Tuning a nanobody against a Cellulomonas DUF3052 protein

This site asks a binder to do several kinds of chemistry at once. It has a helix with a tryptophan, a proline and a valine to cover, a strand offering backbone hydrogen bonds, and a mix of acidic and basic side chains around them. The target is a DUF3052 domain-containing protein from Cellulomonas sp. WB94, possibly just one domain of it, and the binder is a 122-residue nanobody. Every structure and binding outcome here is a computational prediction, with nothing measured.

Target: MATKLLLKPGAALWVSDTATLDLVGTLPAGVTRVDAISSAGVAVLRAESRAAVDALLVAHGDRLAAVPVLWVLYPKGNRADINRDSLWPLLVPHGLRPITQVSVDDVWSALRFRALKEGERQMGDNG

Starting nanobody: QVQLVESGGGSVQPGESLRLSCQASGRISSIGMVAWYRQAPGKQRELVARIFSLDKTDYGDSAWGRFTISRDNTRNTVYLQMTSLNVEDTAVYYCNGLGRDPDNPNLFADYWGRGTQVTVSS

In silico complex, binder last:
């Protein structure tokens, strides 16, 4: 799982709770857990419910866009009151957009976000 | 493939209004976010307004209080109503959609229109 989440040896990892760490699984050599999300090279949040997302955004929302690799885990299907399609719009006002997703297990998927870039162009350029 | 086509641009005098339209070739309701951006000569592209699939809206600083974004799913169109236009609103206005890539649903894709010129001059 760590490889799919771009968690490289020696990385600084922040997770939202112990259950999230269990979903990441075996950590690569030299990975350290950090106490502050602002110190993370990789952050993994767990969005088990709409209330959990709201709480994470109150606590961390203004710091998320600075994280180089940001993952939010969400329940597959309609198992909860949050899913992929309702999750990602909540992060856009915080300067984030979704880029890709991966399957974690039968219950969980992970959605990767990146910060919106100043001057980002999607057309009018040669490519 | 989703294509977005803007219309409604033109030349107006300060204080006048325009309504821009963004029509999608696919279902506009299936695009998770539709936004209007603008780019004036020599400046970076900036957010004007965006509307999400649940009709929640958000506005850039330059548009606040003067512009309104809305969606009509039966016409498959997103509108930008602009009022109290001034010279600083002169720009090319682009429609942008953000949603899942239809060929690879694990990726998110941007869809961009070609733009429509708005010119405000006395």
């Amino acid at each position: 799982m760590a490889t799919k989440l771009l968690l490289k040896p020696g990385a600084a990892l922040w997770v939202s709770d112990t259950a999230t760490l269990d979903l990441v699984g075996t950590l690569p050599a030299g990975v350290t857990r950090v106490d502050a999300i602002s110190s993370a090279g990789v952050a993994v949040l767990r969005a088990e419910s709409r209330a959990a997302v709201d709480a994470l955004l109150v606590a961390h929302g203004d710091r998320l866009a600075a994280v180089p690799v940001l993952w939010v885990l969400y329940p597959k299907g309609n198992r909860a009151d949050i899913n992929r399609d309702s999750l990602w719009p909540l992060l856009v006002p915080h300067g984030l957009r979704p880029i890709t997703q991966v399957s974690v297990d039968d219950v969980w998927s992970a959605l990767r976000f990146r910060a919106l870039k100043e001057g980002e162009r999607q057309m009018g350029d040669n490519g | 493939q989703v294509q977005l086509v803007e219309s409604g641009g033109g030349s107006v005098q300060p204080g006048e209004s325009l309504r821009l339209s963004c029509q999608a070739s696919g279902r506009i309701s299936s695009i998770g976010m539709v936004a209007w951006y603008r780019q004036a000569p020599g400046k970076q592209r900036e957010l004007v307004a965006r509307i999400f699939s649940l009709d929640k809206t958000d506005y850039g600083d330059s548009a606040w209080g003067r512009f309104t974004i809305s969606r009509d799913n039966t016409r498959n169109t997103v509108y930008l109503q602009m009022t109290s236009l001034n010279v600083e609103d002169t720009a090319v206005y682009y429609c942008n959609g953000l949603g899942r890539d239809p060929d690879n649903p694990n990726l998110f894709a941007d869809y961009w229109g070609r733009g429509t010129q708005v010119t405000v001059s006395s």

Numbering runs sequentially along each chain, with no antibody scheme applied. All changes are in the nanobody, and residues belong to it unless labelled as the target's. At the start, CDR3 lies along the target's strand from R97 to Q101, while CDR1 and CDR2 meet the target's helix at W88, P89 and V92. Each design is made from and compared with the parent, meaning the best design so far.

Design 1. D58Q, in CDR2, leaves predicted binding about the same. The aspartate only grazes target P93, whereas the longer, neutral glutamine packs against it. That extra contact apparently counts for little, and the starting sequence remains the parent.

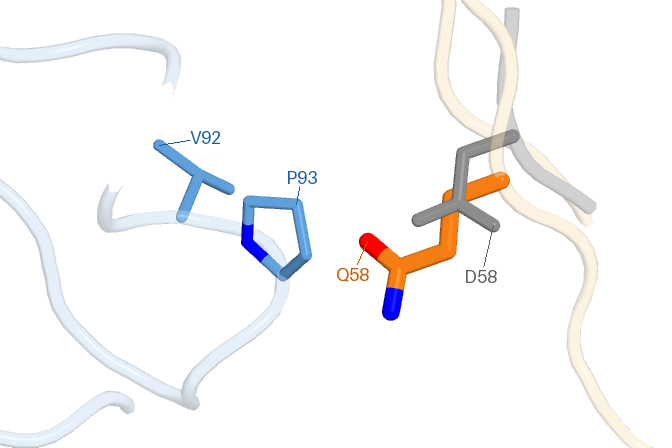
D58Q beside target V92 and P93, with the old side chain gray, the new one orange and target residues blue. Dashes in these pictures mark polar contacts in a single prediction; the discussion ignores those that don't recur across predictions.

Design 2. R100Y and F108V, both in CDR3, are predicted to weaken binding greatly. In the parent, R100 rests against target R84 despite their like charges. F108 packs among target R84, W88, P98, I99 and L111, and its backbone hydrogen-bonds to target R97 and I99. The variant has no reliable pose. Valine is plausibly too small to replace that ring, but the tyrosine could share the blame. Neither change is kept.

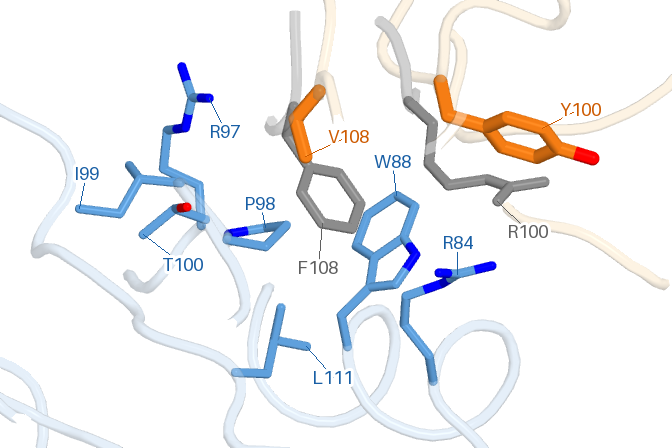
F108V and R100Y laid onto the parent's pose, with target R84, W88, P98, I99 and L111.

Design 3. With G32F in CDR1 and P105T in CDR3, predicted binding is far weaker, and both are dropped. G32 originally just brushes target W88, and P105 target Q101. The variant cannot be placed with confidence, so no new contacts can be read. Glycine and proline both shape loops, and either may matter more than its light contact suggests.

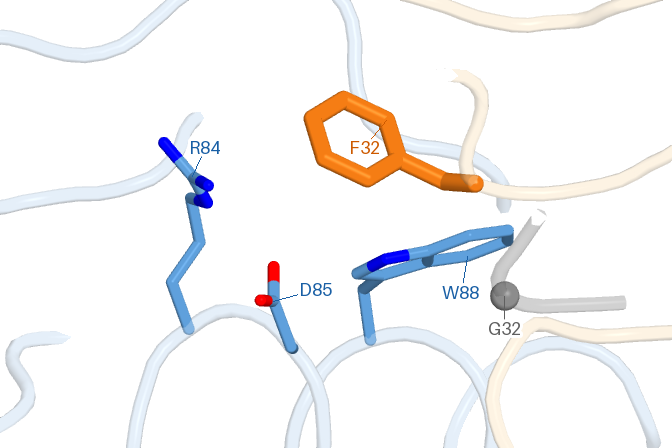
G32F near target R84, D85 and W88.

Design 4. S53R in CDR2 plus L107G in CDR3 makes no clear difference to predicted binding. Serine has no steady contact, while arginine packs against target D85 and forms a salt bridge with it. Glycine trades leucine's faint contact with target I99 and T100 for a backbone hydrogen bond to target R84. Other contacts appear, but F108 loses its backbone bonds to the target strand, so gains and losses may cancel. The parent stays.

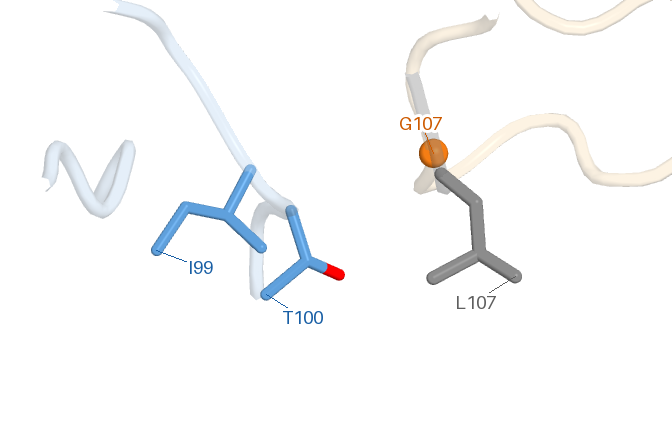
L107G next to target I99 and T100.

Design 5. K56P in CDR2 and L107Y in CDR3 are together predicted to strengthen binding. Proline makes no steady contact, but it removes a positive charge near the target's R50. Tyrosine packs on target T100, which leucine hardly reached. The pose shifts, bringing Y37 against target E120, F52 against target W88 and L54 against target D85. Charge relief and better packing could both contribute. This becomes the parent.

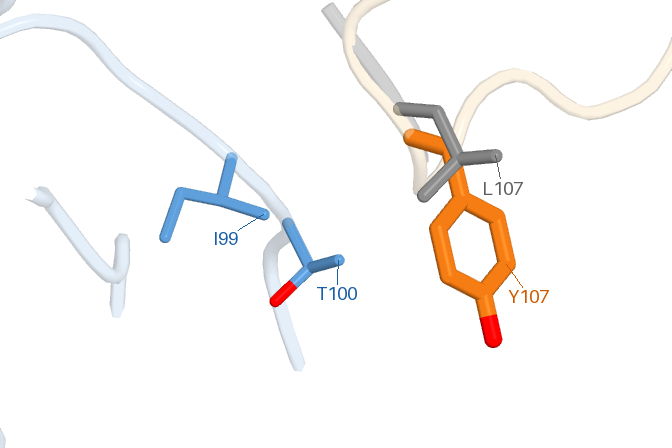
L107Y alongside target I99 and T100.

Design 6. Combining S53R with Y107L, which restores the original leucine, is predicted to weaken binding. Arginine again gives CDR2 a salt bridge to target D85 where serine had no contact. The pose moves, and leucine packs on target T100 as tyrosine did. The contacts do not explain the decline, and neither change is carried forward.

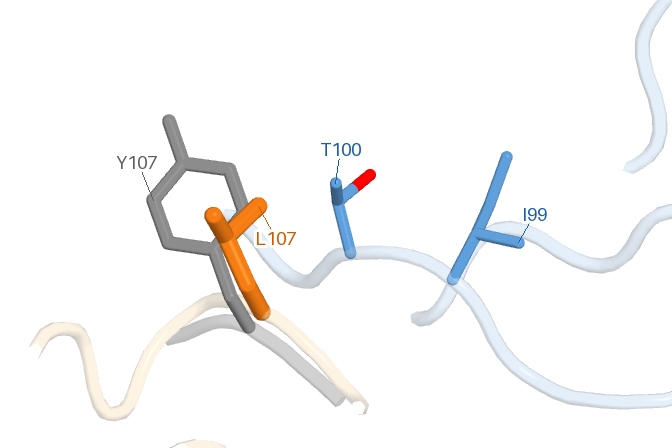
Y107L with target I99 and T100.

Design 7. F108Y, a single CDR3 change, is predicted to strengthen binding. The ring keeps its packing on target W88, P98, I99 and L111, and the backbone bonds to the strand survive. Tyrosine, with its added hydroxyl, also hydrogen-bonds to target R84 and packs against it. Nearby, R100 gains a salt bridge to target D85, and the backbones of P105 and N106 bond to target R84 and T100 respectively. This polar network probably helps hold the loop. Y108 goes into the parent.

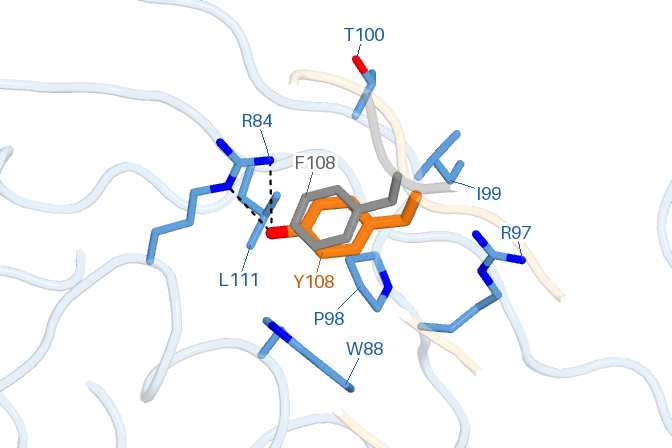
F108Y among target R84, W88, P98, I99 and L111.

Design 8. Pairing L54G in CDR2 with Y108F gives weaker predicted binding. Glycine has no side chain to continue leucine's packing on target D85. Phenylalanine gives up the contacts with target R84, the pose shifts, and the neighbouring polar bonds gained in design 7 disappear. Undoing that change may be explanation enough, so the cost of L54G is uncertain. The parent is retained.

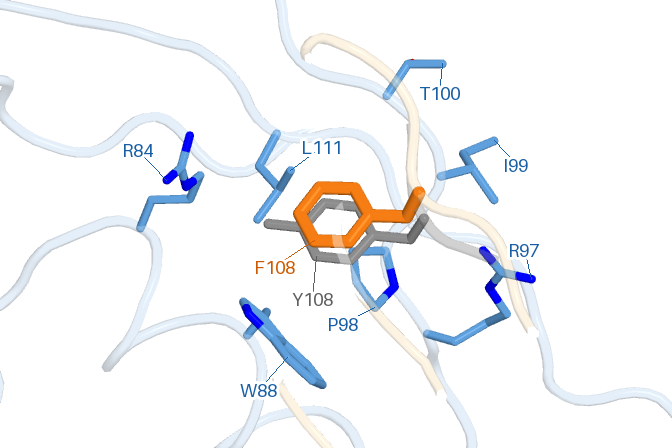
Y108F surrounded by target R84, W88, P98, I99 and L111.

Design 9. N106I, in CDR3, is predicted to weaken binding sharply and is discarded. Asparagine packs on target Q101 and hydrogen-bonds to it, while its backbone bonds to target T100 and Q101. With isoleucine, no dependable pose emerges. A branched hydrocarbon side chain cannot replace the amide's hydrogen bonding, and it may also disturb the backbone pairing.

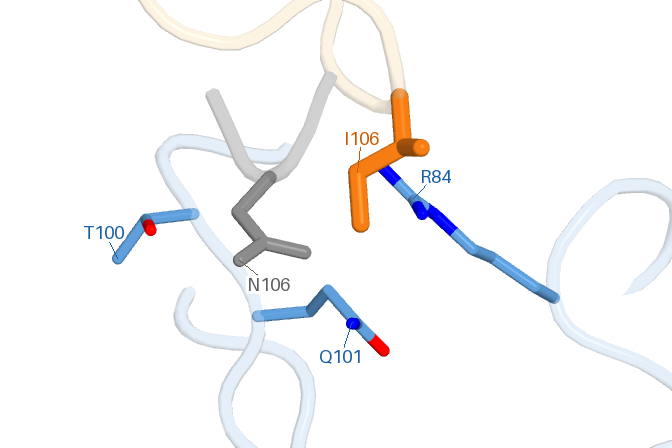
N106I laid onto the parent's pose, near target R84, T100 and Q101.

Design 10. Y107L on its own is predicted to weaken binding, so tyrosine stays. Both side chains pack on target T100, but with leucine the polar bonds that R100, P105 and N106 gained in design 7 are lost. The aromatic ring may seat CDR3 better. With the change isolated, it seems likely that position 107 also contributed in designs 5 and 6.

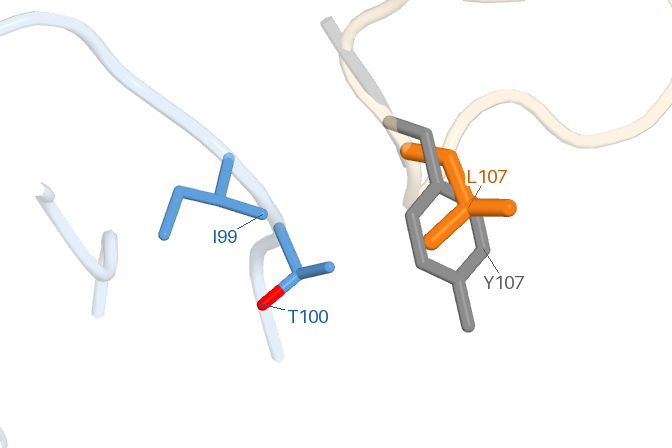
Y107L beside target I99 and T100.

Design 11. S53R and D58Q, both in CDR2, lead to weaker predicted binding. Each adds a contact where there was no steady one, arginine with target D85 and glutamine with target P93. However, the pose shifts, R100 loses its contacts with target R84 and D85, and P105 loses its bond to target R84. The two arginines may compete for the same carboxylate. Both changes are set aside.

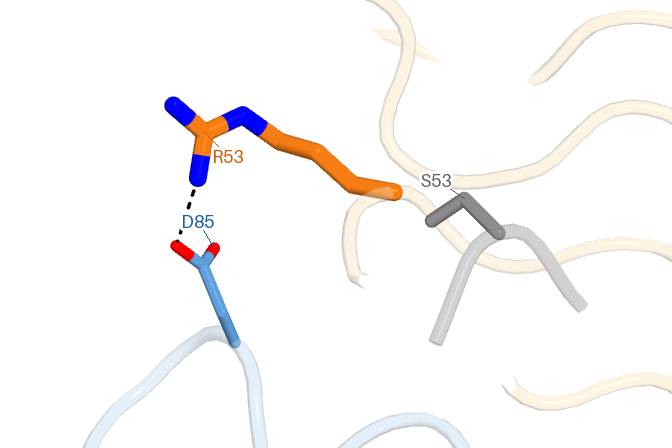
S53R with target D85.

Design 12. For M33Y, in CDR1, the prediction is much weaker binding. Tyrosine packs on target W88 as methionine does, but the pose moves. Y108 stops packing on target R84, P105 loses its bond to the same residue, and the R100 salt bridge breaks. A flexible methionine probably fits around the tryptophan in a way that a rigid ring cannot. M33 stays.

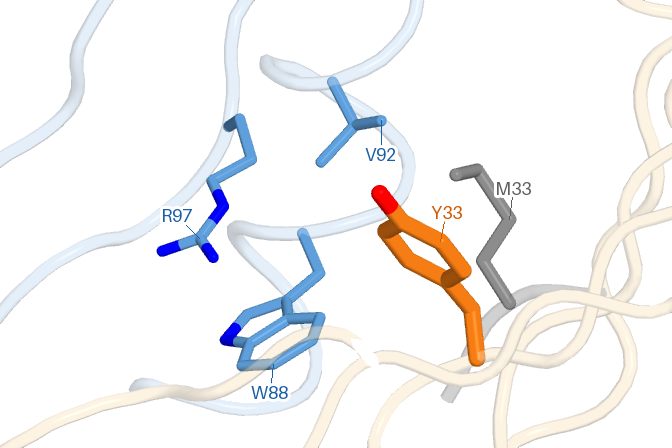
M33Y near target W88, V92 and R97.

Design 13. Y108F and Y111F, both in CDR3, are predicted to strengthen binding. Phenylalanine at 108 keeps the ring packing and the backbone bond to target I99, but loses the hydrogen bonds to target R84 and R97. The neighbouring polar bonds from design 7 go too. Position 111 makes no steady contact either way. Meanwhile, framework L47 gains a backbone bond to target G119 and packs on target E120 and R121.

The resulting sequence differs from design 5 only by Y111F, which points to an indirect benefit from that change, perhaps in how the framework sits. This is the new parent.

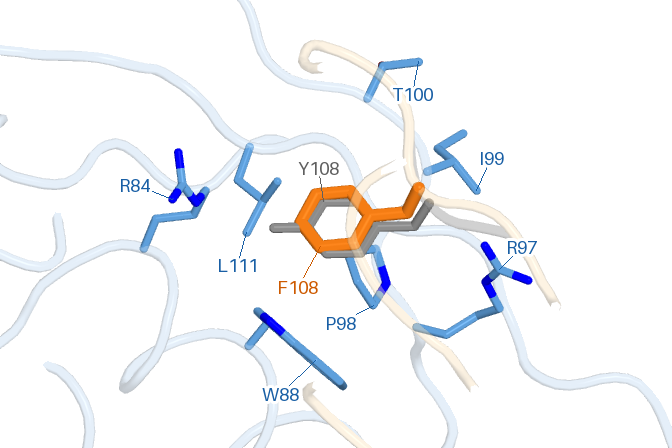
Y108F amid target R84, W88, R97, P98, I99 and L111.

Design 14. The CDR3 pair L98I and Y107M is predicted to weaken binding substantially. Isoleucine keeps leucine's contact with target W88 but loses target R97, perhaps because it branches closer to the backbone. Methionine packs on target T100 in place of the ring, and L47 loses its contacts with the target. Either change could be responsible, and neither is kept.

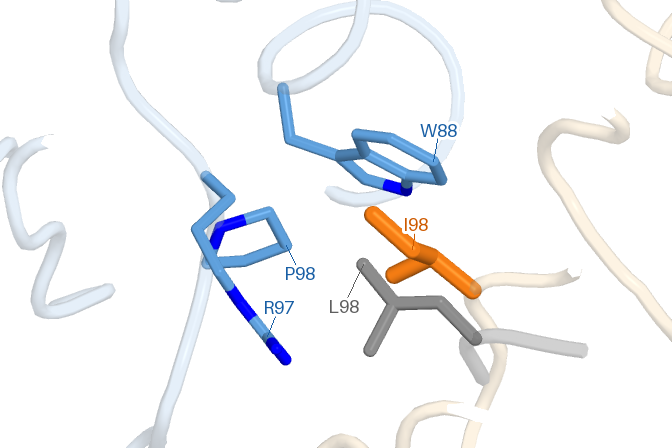
L98I by target W88, R97 and P98.

Design 15. F52K with L54I, in CDR2, brings a large drop in predicted binding. Phenylalanine covers target P89 and V92, whereas lysine reaches only the proline and brings a charge to a nonpolar patch. Isoleucine packs on target D85 as leucine did. M33 picks up target V92, but framework W64 loses target Q122. The lysine is the likelier cause, though it is not tested alone. The parent is unchanged.

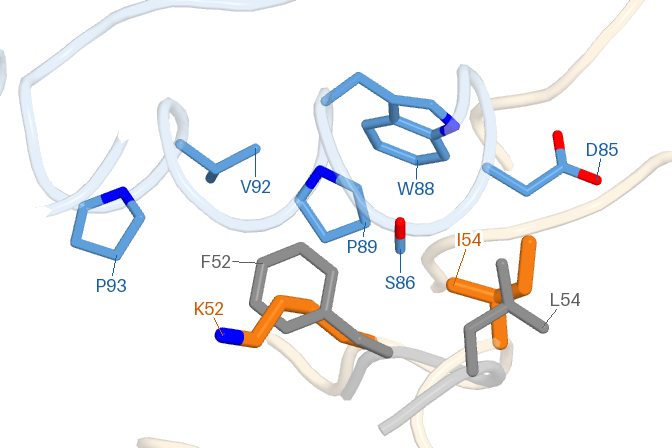
F52K and L54I along target D85, W88, P89 and V92.

Design 16. R100P and A109G, in CDR3, are predicted to weaken binding and are not adopted. Proline still packs on target R84 and removes the like-charge pairing, while glycine loses alanine's slight contact with target R97. Y37 gains a hydrogen bond to target R97, but L47 again loses its contacts. Altered loop geometry may outweigh any relief from repulsion.

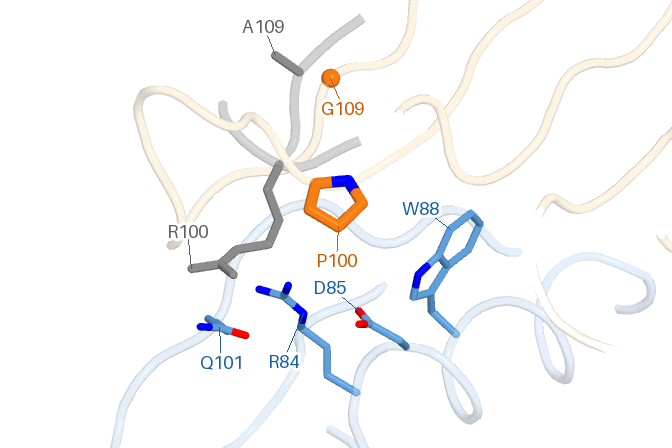
R100P and A109G with target R84, D85, W88 and Q101.

The best overall is design 13, which differs from the start by K56P, L107Y and Y111F. Its interface is modelled with confidence, and it is predicted to bind far better than the starting nanobody.

Final nanobody: QVQLVESGGGSVQPGESLRLSCQASGRISSIGMVAWYRQAPGKQRELVARIFSLDPTDYGDSAWGRFTISRDNTRNTVYLQMTSLNVEDTAVYYCNGLGRDPDNPNYFADFWGRGTQVTVSS

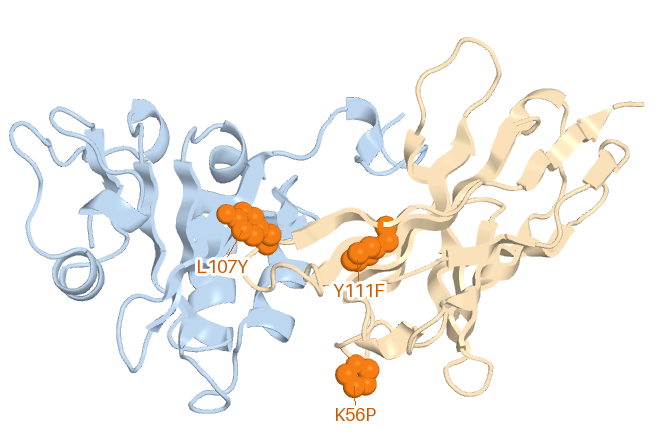
The final complex, with the target pale blue, the nanobody pale orange and side chains that differ from the start as orange spheres.

For this target, the predictions favor a CDR3 that pairs with the strand. That means asparagine at 106 for target Q101, tyrosine at 107 over target T100, and an aromatic ring at 108 among target R84, W88, P98, I99 and L111. Tyrosine is preferred at 108 when 111 is tyrosine, but the best design has phenylalanine at both. D110, never varied, supplies a salt bridge to target R97.

On the helix, the favored set is flexible M33 and leucine at 98 against target W88, with F52 over target P89 and V92 and L54 against target D85. The framework takes part too, with Y37, L47 and W64 meeting target G119 to Q122. The best design also has an uncharged residue at 56 and no hydroxyl at 111.

The clearest things to avoid are tyrosine at 33, isoleucine at 106 and leucine at 107. Paired changes also argue, less firmly, against crowding G32, shrinking 108 or putting a charge at 52. A salt bridge from 53 to target D85 never comes with a predicted gain, so judge any new contact by what happens to the rest of the interface.